# Designing an antibody Fv against an Amycolatopsis phosphopantetheine attachment site

A serine at the start of a helix marks this site, the position where carrier proteins typically receive their phosphopantetheine arm. The target is a phosphopantetheine attachment site domain from Amycolatopsis, and the binder is an antibody Fv.

Target: MSEKTAVTPAELRAFVVDHVARTTGLPAGEVDPAQPISALGVDSVHAIDLVVACERFLGRPVPDDLLWRALSIDAMVEQLTGGQG

Starting design: VH: QVQLVQSGAEVKKPGSSVKVSCKASGGSFDDLLIGWVRQAPGQGLEWMGVILLARQLADYPQRFQGRVTITADESTATAYMELRSLRSDDTAVYYCARIARGDRHHHGLDYWGQGTLVTVSS VL: DIQMTQSPSSLSASVGDRVTITCRASDMGIKSPNWYQHKPGEAPKLLIYSTSNLHTGVPSRFSGSGSGTDFTLTINNLQPEDFATYYCQQIGIASWSFGGGTKVEIK

All structures and outcomes here are model predictions, untested by experiment. Binder residues are marked HC (heavy chain) or LC (light chain) and numbered sequentially along each chain; unmarked residues are the target's. Each step is compared with the reference, the best design so far.

## 1. HC Asp31Leu and HC Arg55Tyr

HC Asp31 in CDR-H1 has no lasting target contact, while HC Arg55 in CDR-H2 forms salt bridges with Glu55 and Asp64. Replacing them with leucine and tyrosine impairs predicted binding. The variant cannot be placed reliably. Tyrosine's lack of positive charge is a plausible cause, though the changes are not separated.

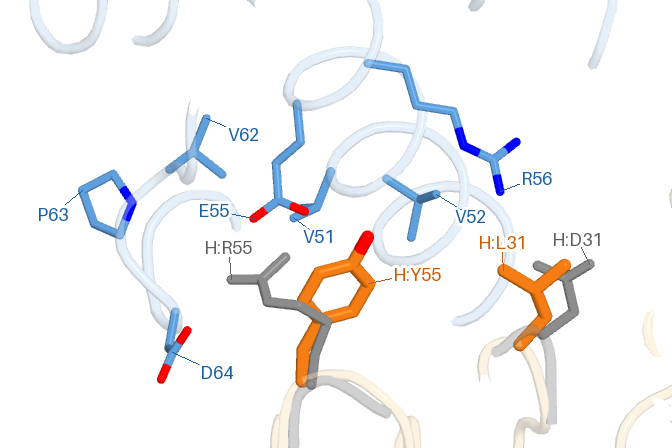
HC Arg55Tyr and HC Asp31Leu laid onto the earlier pose near Glu55 and Asp64, with old side chains gray, new ones orange and target residues blue. Only one of the repeated predictions is pictured each time, with dashes for its possible hydrogen bonds; some don't hold up in repeat predictions, and the text doesn't count them.

## 2. HC Ile99Ser and LC Gly92Ala

HC Ile99 in CDR-H3 rests against Val45, and LC Gly92 in CDR-L3 hydrogen-bonds to Ser44 through its backbone. Substituting serine and alanine makes predicted binding weaker. No dependable pose emerges. Serine may give up hydrophobic contact, or alanine's methyl may crowd a close backbone approach.

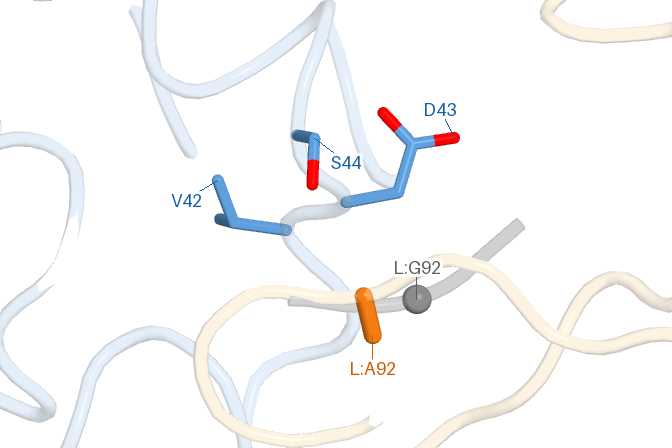
LC Gly92Ala beside Val42, Asp43 and Ser44.

## 3. LC Ile91Val

LC Ile91 in CDR-L3 lies against Asp43. The predicted effect of shortening it to valine is a reduction in binding. The pose becomes uncertain, so contacts offer no explanation, but the extra carbon may help seat the loop.

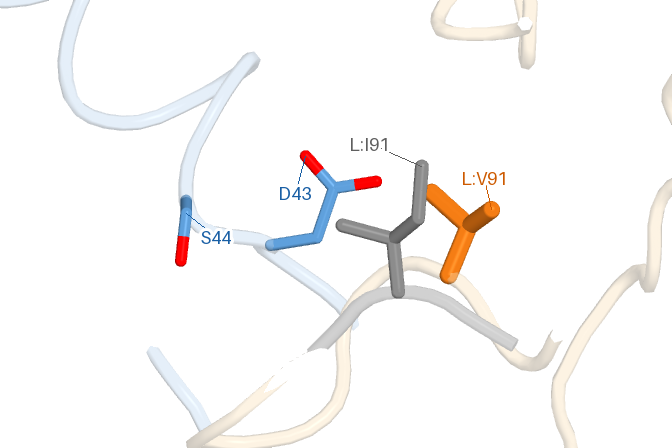
LC Ile91Val laid onto the earlier pose, with Asp43 and Ser44.

## 4. HC Asp59Asn and HC Asp103Ser

HC Asp59 in CDR-H2 touches Trp68, and HC Asp103 in CDR-H3 grazes Arg22. With asparagine and serine there, the variant is predicted to bind about as well as the reference, which stays. HC Asn59 still meets Trp68, and HC Ser103 makes no lasting contact. Neither charge seems essential in this design.

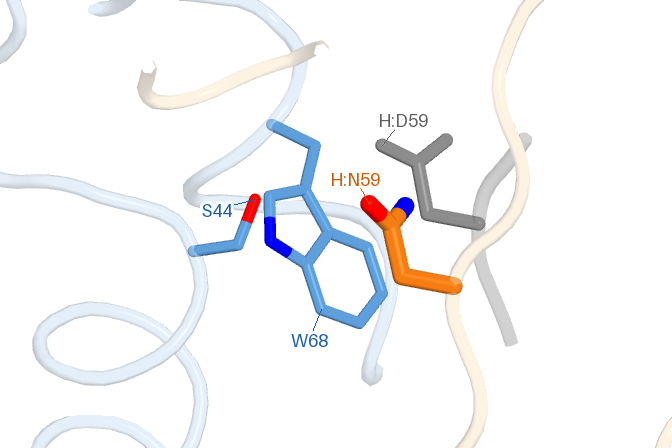
HC Asp59Asn with Ser44 and Trp68.

## 5. HC Leu33Phe

HC Leu33 in CDR-H1 contacts Ile48. Changing it to phenylalanine greatly improves predicted binding, and the variant becomes the reference.

The ring reaches both Val45 and Ile48, which sit one helical turn apart, and probably covers this hydrophobic patch better than leucine can. HC His105 also gains contact with Gly25 and a backbone hydrogen bond to His46, while HC Val50 leaves Ile48 and HC Leu57 leaves Asp64.

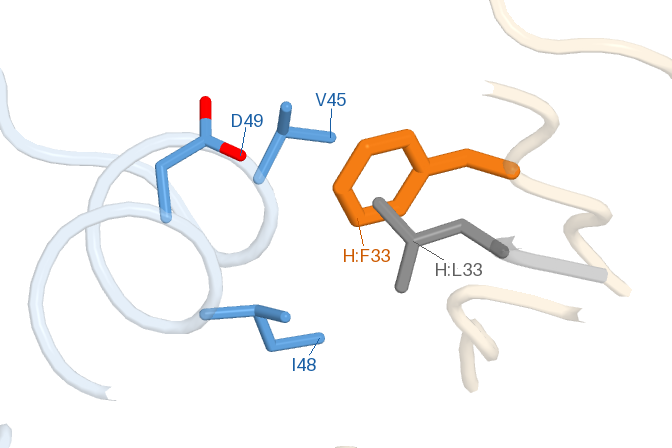
HC Leu33Phe with Val45, Ile48 and Asp49.

## 6. HC Phe33Ile and HC Arg101Ile

HC Phe33 covers Val45 and Ile48; HC Arg101 in CDR-H3 touches Val45 and forms a salt bridge with Asp49. Isoleucine at both positions makes predicted binding much weaker. The model finds no trustworthy pose. Losing the ring, the charge pair or both could be responsible.

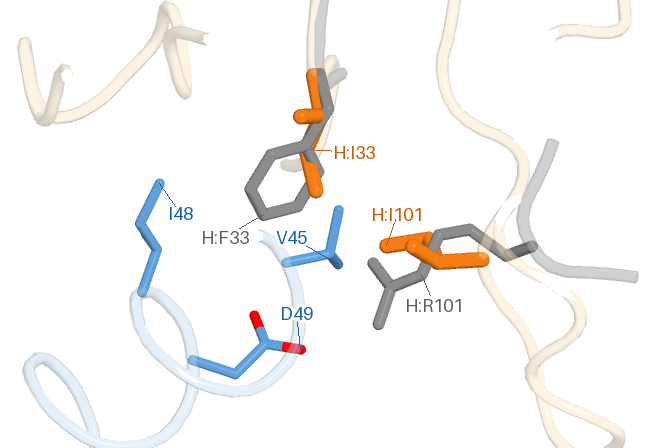
HC Phe33Ile and HC Arg101Ile laid onto the earlier pose, with Val45, Ile48 and Asp49.

## 7. HC Phe33Leu and HC Leu52Arg

HC Phe33 returns to leucine, and HC Leu52, a CDR-H2 contact for Ile48, becomes arginine. The predicted effect is a large reduction in binding. HC Leu33 misses Val45, and the contacts gained by HC His105 disappear, although HC Arg52 adds Val52. Given step 5, the missing ring could explain much of this, leaving arginine's share unclear.

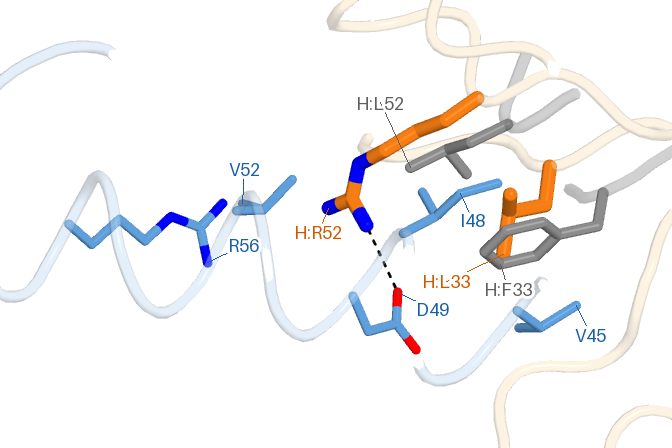
HC Leu52Arg and HC Phe33Leu with Val45, Ile48 and Val52.

## 8. HC Leu52Trp and HC Leu57Trp

Both CDR-H2 leucines lean on Ile48. With two tryptophans instead, the variant is a weaker predicted binder. Both rings reach Val52, and HC Trp57 also meets Val51 and Asp64, but HC Asp59 loses its packing against Ser44. The added bulk may shift the loop, so that more contact brings a poorer fit.

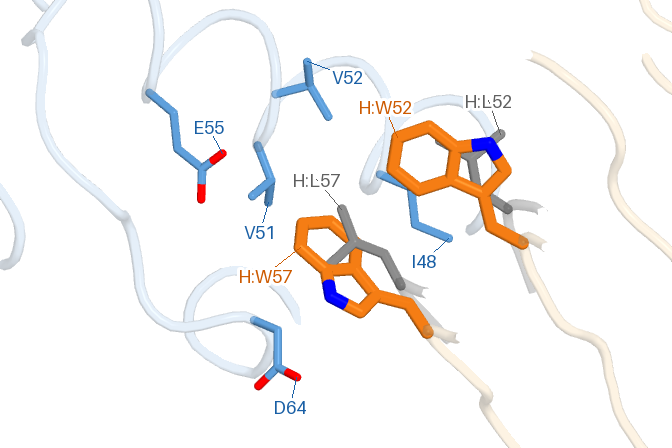
HC Leu52Trp and HC Leu57Trp with Ile48, Val51, Val52 and Asp64.

## 9. HC Asp59Arg and LC Gly92Asn

In the reference, both HC Asp59 and the LC Gly92 backbone hydrogen-bond to Ser44. Introducing arginine and asparagine impairs predicted binding. HC Arg59 lies against Trp68 instead, and LC Asn92 only brushes Ser44 and its neighbours. LC Ile93 gains Ala47 and Leu67, but this apparently cannot offset the lost hydrogen bonds, including that from HC His105 to His46.

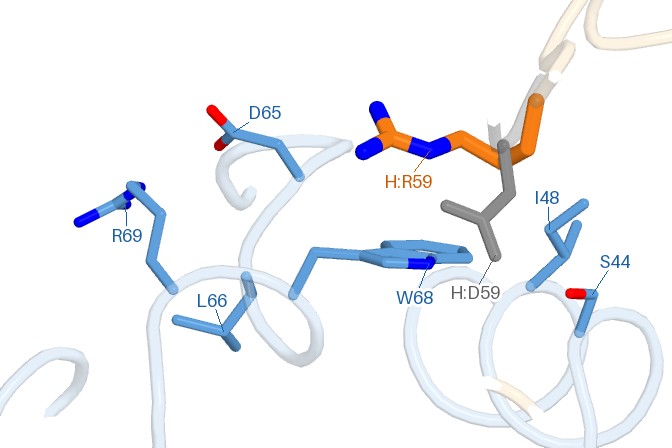
HC Asp59Arg with Ser44, Ile48 and Trp68.

## 10. HC Phe33Asn and LC Gly92Asn

Asparagine replaces both the ring over Val45 and Ile48 and the glycine bonded to Ser44. This makes predicted binding much weaker. No reliable pose remains. Since the step 9 variant keeps a pose with LC Asn92, suspicion falls on placing a small polar group over the hydrophobic patch.

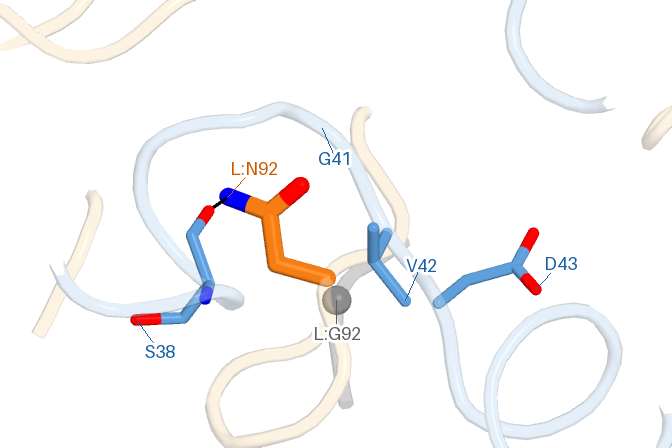
LC Gly92Asn with Ser38, Gly41, Val42 and Asp43.

## 11. HC His105Arg and LC Ala94His

HC His105 in CDR-H3 lies along Thr23, Thr24 and Gly25, hydrogen-bonding to the Thr23 and Gly25 backbone and, through its own backbone, to His46. LC Ala94 in CDR-L3 just skims Ser44. The predicted effect of arginine and histidine here is a large improvement, and both enter the reference.

HC Arg105 keeps the packing and the His46 bond, but now bonds to the Arg22 backbone. LC His94 bonds to Ser44 through its backbone, bonds to the Leu67 backbone and nestles against Leu67 and Trp68. Framework HC Gln65 also reaches Trp68. Arginine suits the free carbonyls at a helix end, while histidine offers both a ring and polar atoms; either could drive the gain.

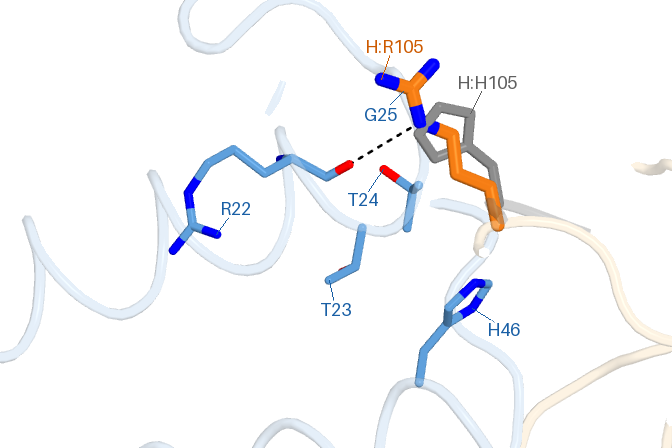
HC His105Arg with Arg22, Thr23, Thr24, Gly25 and His46.

## 12. HC Arg55Ser and HC Asp59Asn

HC Arg55 touches Val52 and pairs with Glu55, while HC Asp59 hydrogen-bonds to Ser44. With serine and asparagine, the variant is a much weaker predicted binder. HC Ser55 loses hold of the target, and HC Asn59 touches Ser44 without bonding. LC Gly92 and LC His94 also lose hydrogen bonds. Steps 1 and 4 point toward the missing arginine, but HC Asp59 now has a different role and may matter too.

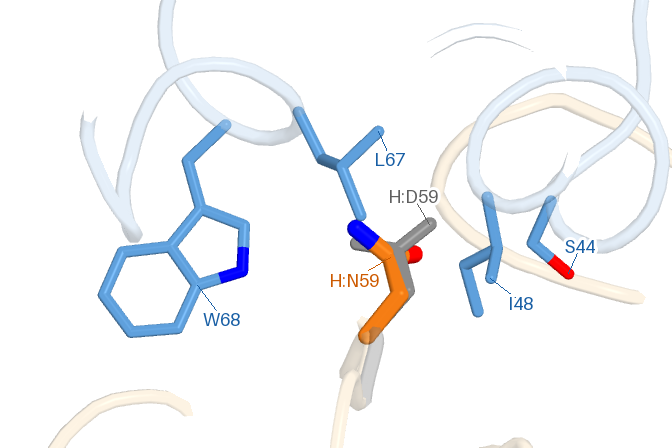
HC Asp59Asn with Ser44, Leu67 and Trp68.

## 13. HC Ile99Val and LC Ile93Leu

HC Ile99 contacts Val45. LC Ile93 in CDR-L3 touches Ser38, Asp43 and Ala47 and shares a backbone hydrogen bond with Val42. Switching to valine and leucine improves predicted binding, and both are carried forward.

HC Val99 keeps Val45, while LC Leu93 trades Ala47 and the Val42 bond for Ile37. HC Arg55 regains its Asp64 salt bridge, and HC Leu57 reaches Val51 and Asp64. These small changes in hydrophobic shape may let the whole Fv settle better.

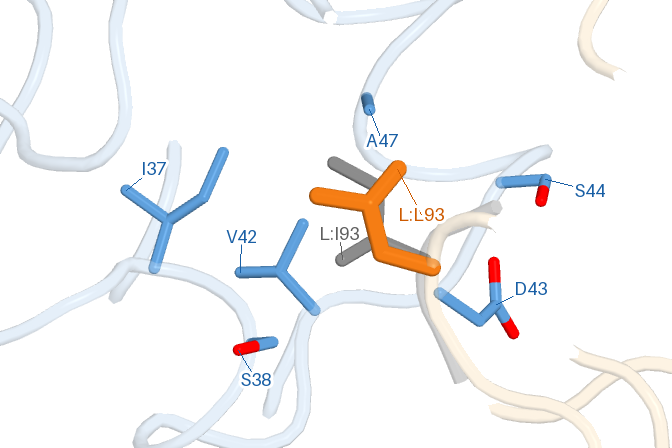
LC Ile93Leu with Ile37, Ser38, Asp43 and Ala47.

## 14. HC Gly102Ser

HC Gly102 in CDR-H3 has no persistent target contact. Serine leaves predicted binding about the same and is not adopted. It too stays clear of the target.

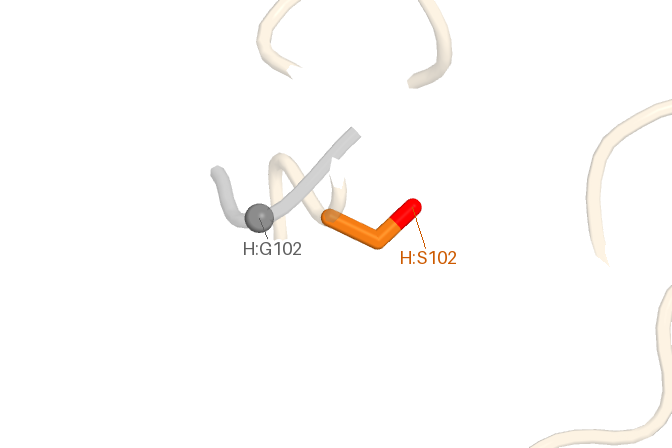
HC Gly102Ser, with no target residue close enough to draw.

## 15. LC Gly29Ile

LC Gly29 in CDR-L1 does not engage the target. The predicted effect of isoleucine is roughly neutral, so the reference stands. The new side chain finds no partner, and a hydrogen bond appearing between HC Asp59 and Trp68 brings no evident benefit.

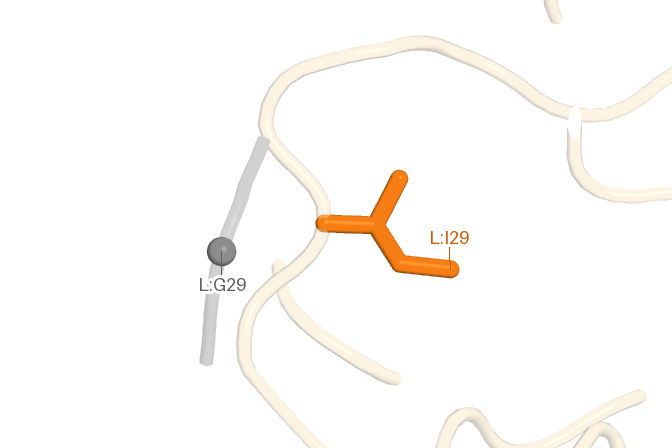
LC Gly29Ile, with the old binder laid onto the new pose and no target residue near enough to draw.

## 16. HC Arg101Lys

HC Arg101 touches Val45 and pairs with Asp49. The lysine variant is predicted to be about equally effective and is not kept. The salt bridge survives while the Val45 contact goes, suggesting that charge is this position's main contribution.

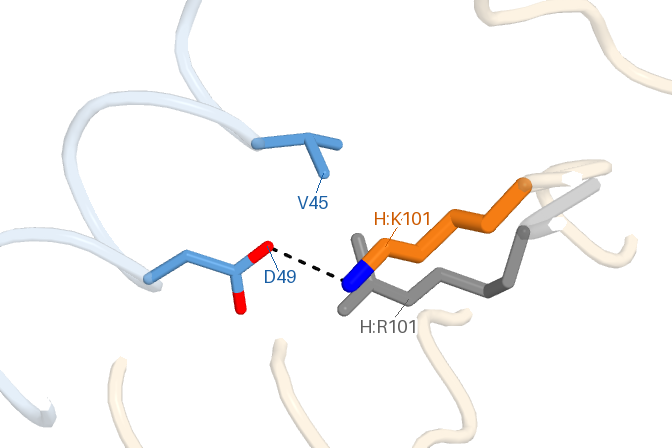
HC Arg101Lys with Val45 and Asp49.

## 17. HC Gly108Tyr

HC Gly108 in CDR-H3 makes no regular target contact. Tyrosine hardly moves predicted binding, and glycine stays. The ring gains no hold on the target, and HC Val99 loses Val45 without apparent cost.

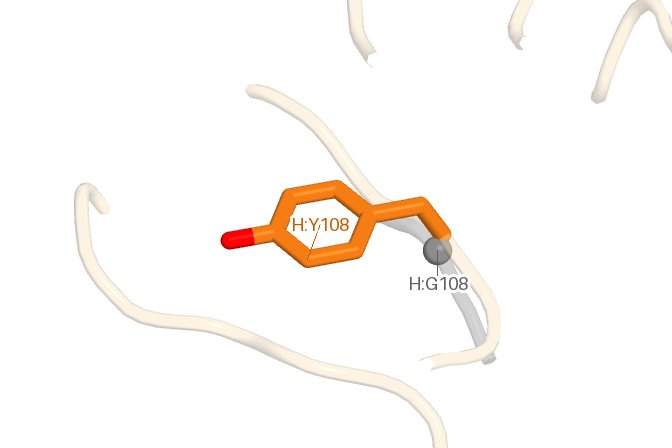
HC Gly108Tyr, with no target residue within drawing range.

## 18. HC Leu57Pro and HC Arg105Gln

HC Leu57 contacts Ile48, Val51 and Asp64; HC Arg105 lies against Thr23 and Gly25 and bonds to His46 through its backbone. Proline and glutamine make predicted binding much weaker. HC Pro57 keeps only Ile48, HC Gln105 makes only glancing contacts, and HC Arg55 loses Asp64. Proline may distort CDR-H2 and glutamine may lack the reach, with neither effect isolated.

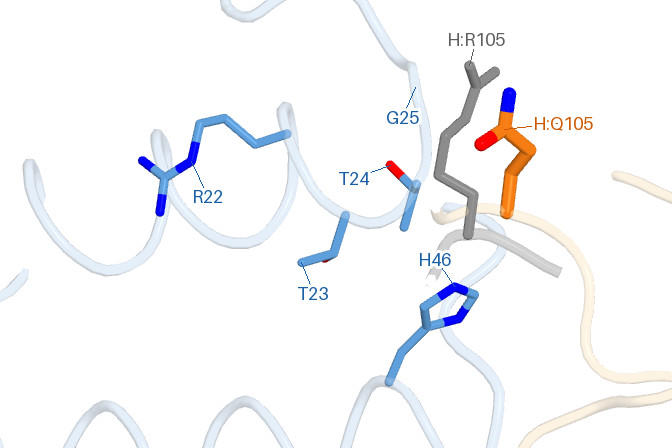
HC Arg105Gln with Thr23, Thr24, Gly25 and His46.

## What this target wants from a binder

The best design comes from step 13 and carries HC Leu33Phe, HC Ile99Val, HC His105Arg, LC Ile93Leu and LC Ala94His. Its interface is modelled with confidence, and its predicted binding is far better than the starting design's.

Final design: VH: QVQLVQSGAEVKKPGSSVKVSCKASGGSFDDLFIGWVRQAPGQGLEWMGVILLARQLADYPQRFQGRVTITADESTATAYMELRSLRSDDTAVYYCARVARGDRRHHGLDYWGQGTLVTVSS VL: DIQMTQSPSSLSASVGDRVTITCRASDMGIKSPNWYQHKPGEAPKLLIYSTSNLHTGVPSRFSGSGSGTDFTLTINNLQPEDFATYYCQQIGLHSWSFGGGTKVEIK

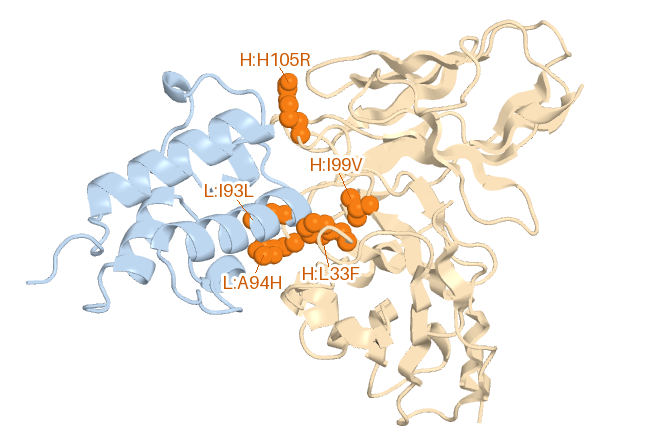
The final complex, with the target pale blue, the binder pale orange and side chains that differ from the start as orange spheres.

The predictions favor a fitted hydrophobic cover for Val45 and Ile48. HC Phe33 is the best-supported gain, accompanied by leucines at HC 52 and HC 57 and a compact aliphatic residue at HC 99. They also favor positive charges facing the acidic rim: HC Arg55 for Glu55 and Asp64, and arginine or lysine at HC 101 for Asp49.

Around Ser44, the preferred arrangement is close hydrogen bonding from LC Gly92, LC His94, LC Trp96 and HC Asp59, with LC Ile91 against Asp43. LC Leu93 extends the interface to Ile37, LC His94 to Leu67 and Trp68, and HC Arg105 to Thr23 and Gly25, though each arrives as part of a pair.

The predictions argue against shortening LC Ile91 and, mostly from paired changes, against losing the HC Phe33 ring or the rim charges, adding a side chain at LC 92, or putting twin tryptophans or proline into CDR-H2. The substitutions tried at HC 102, HC 108 and LC 29, which lack target contacts, offer no predicted gain.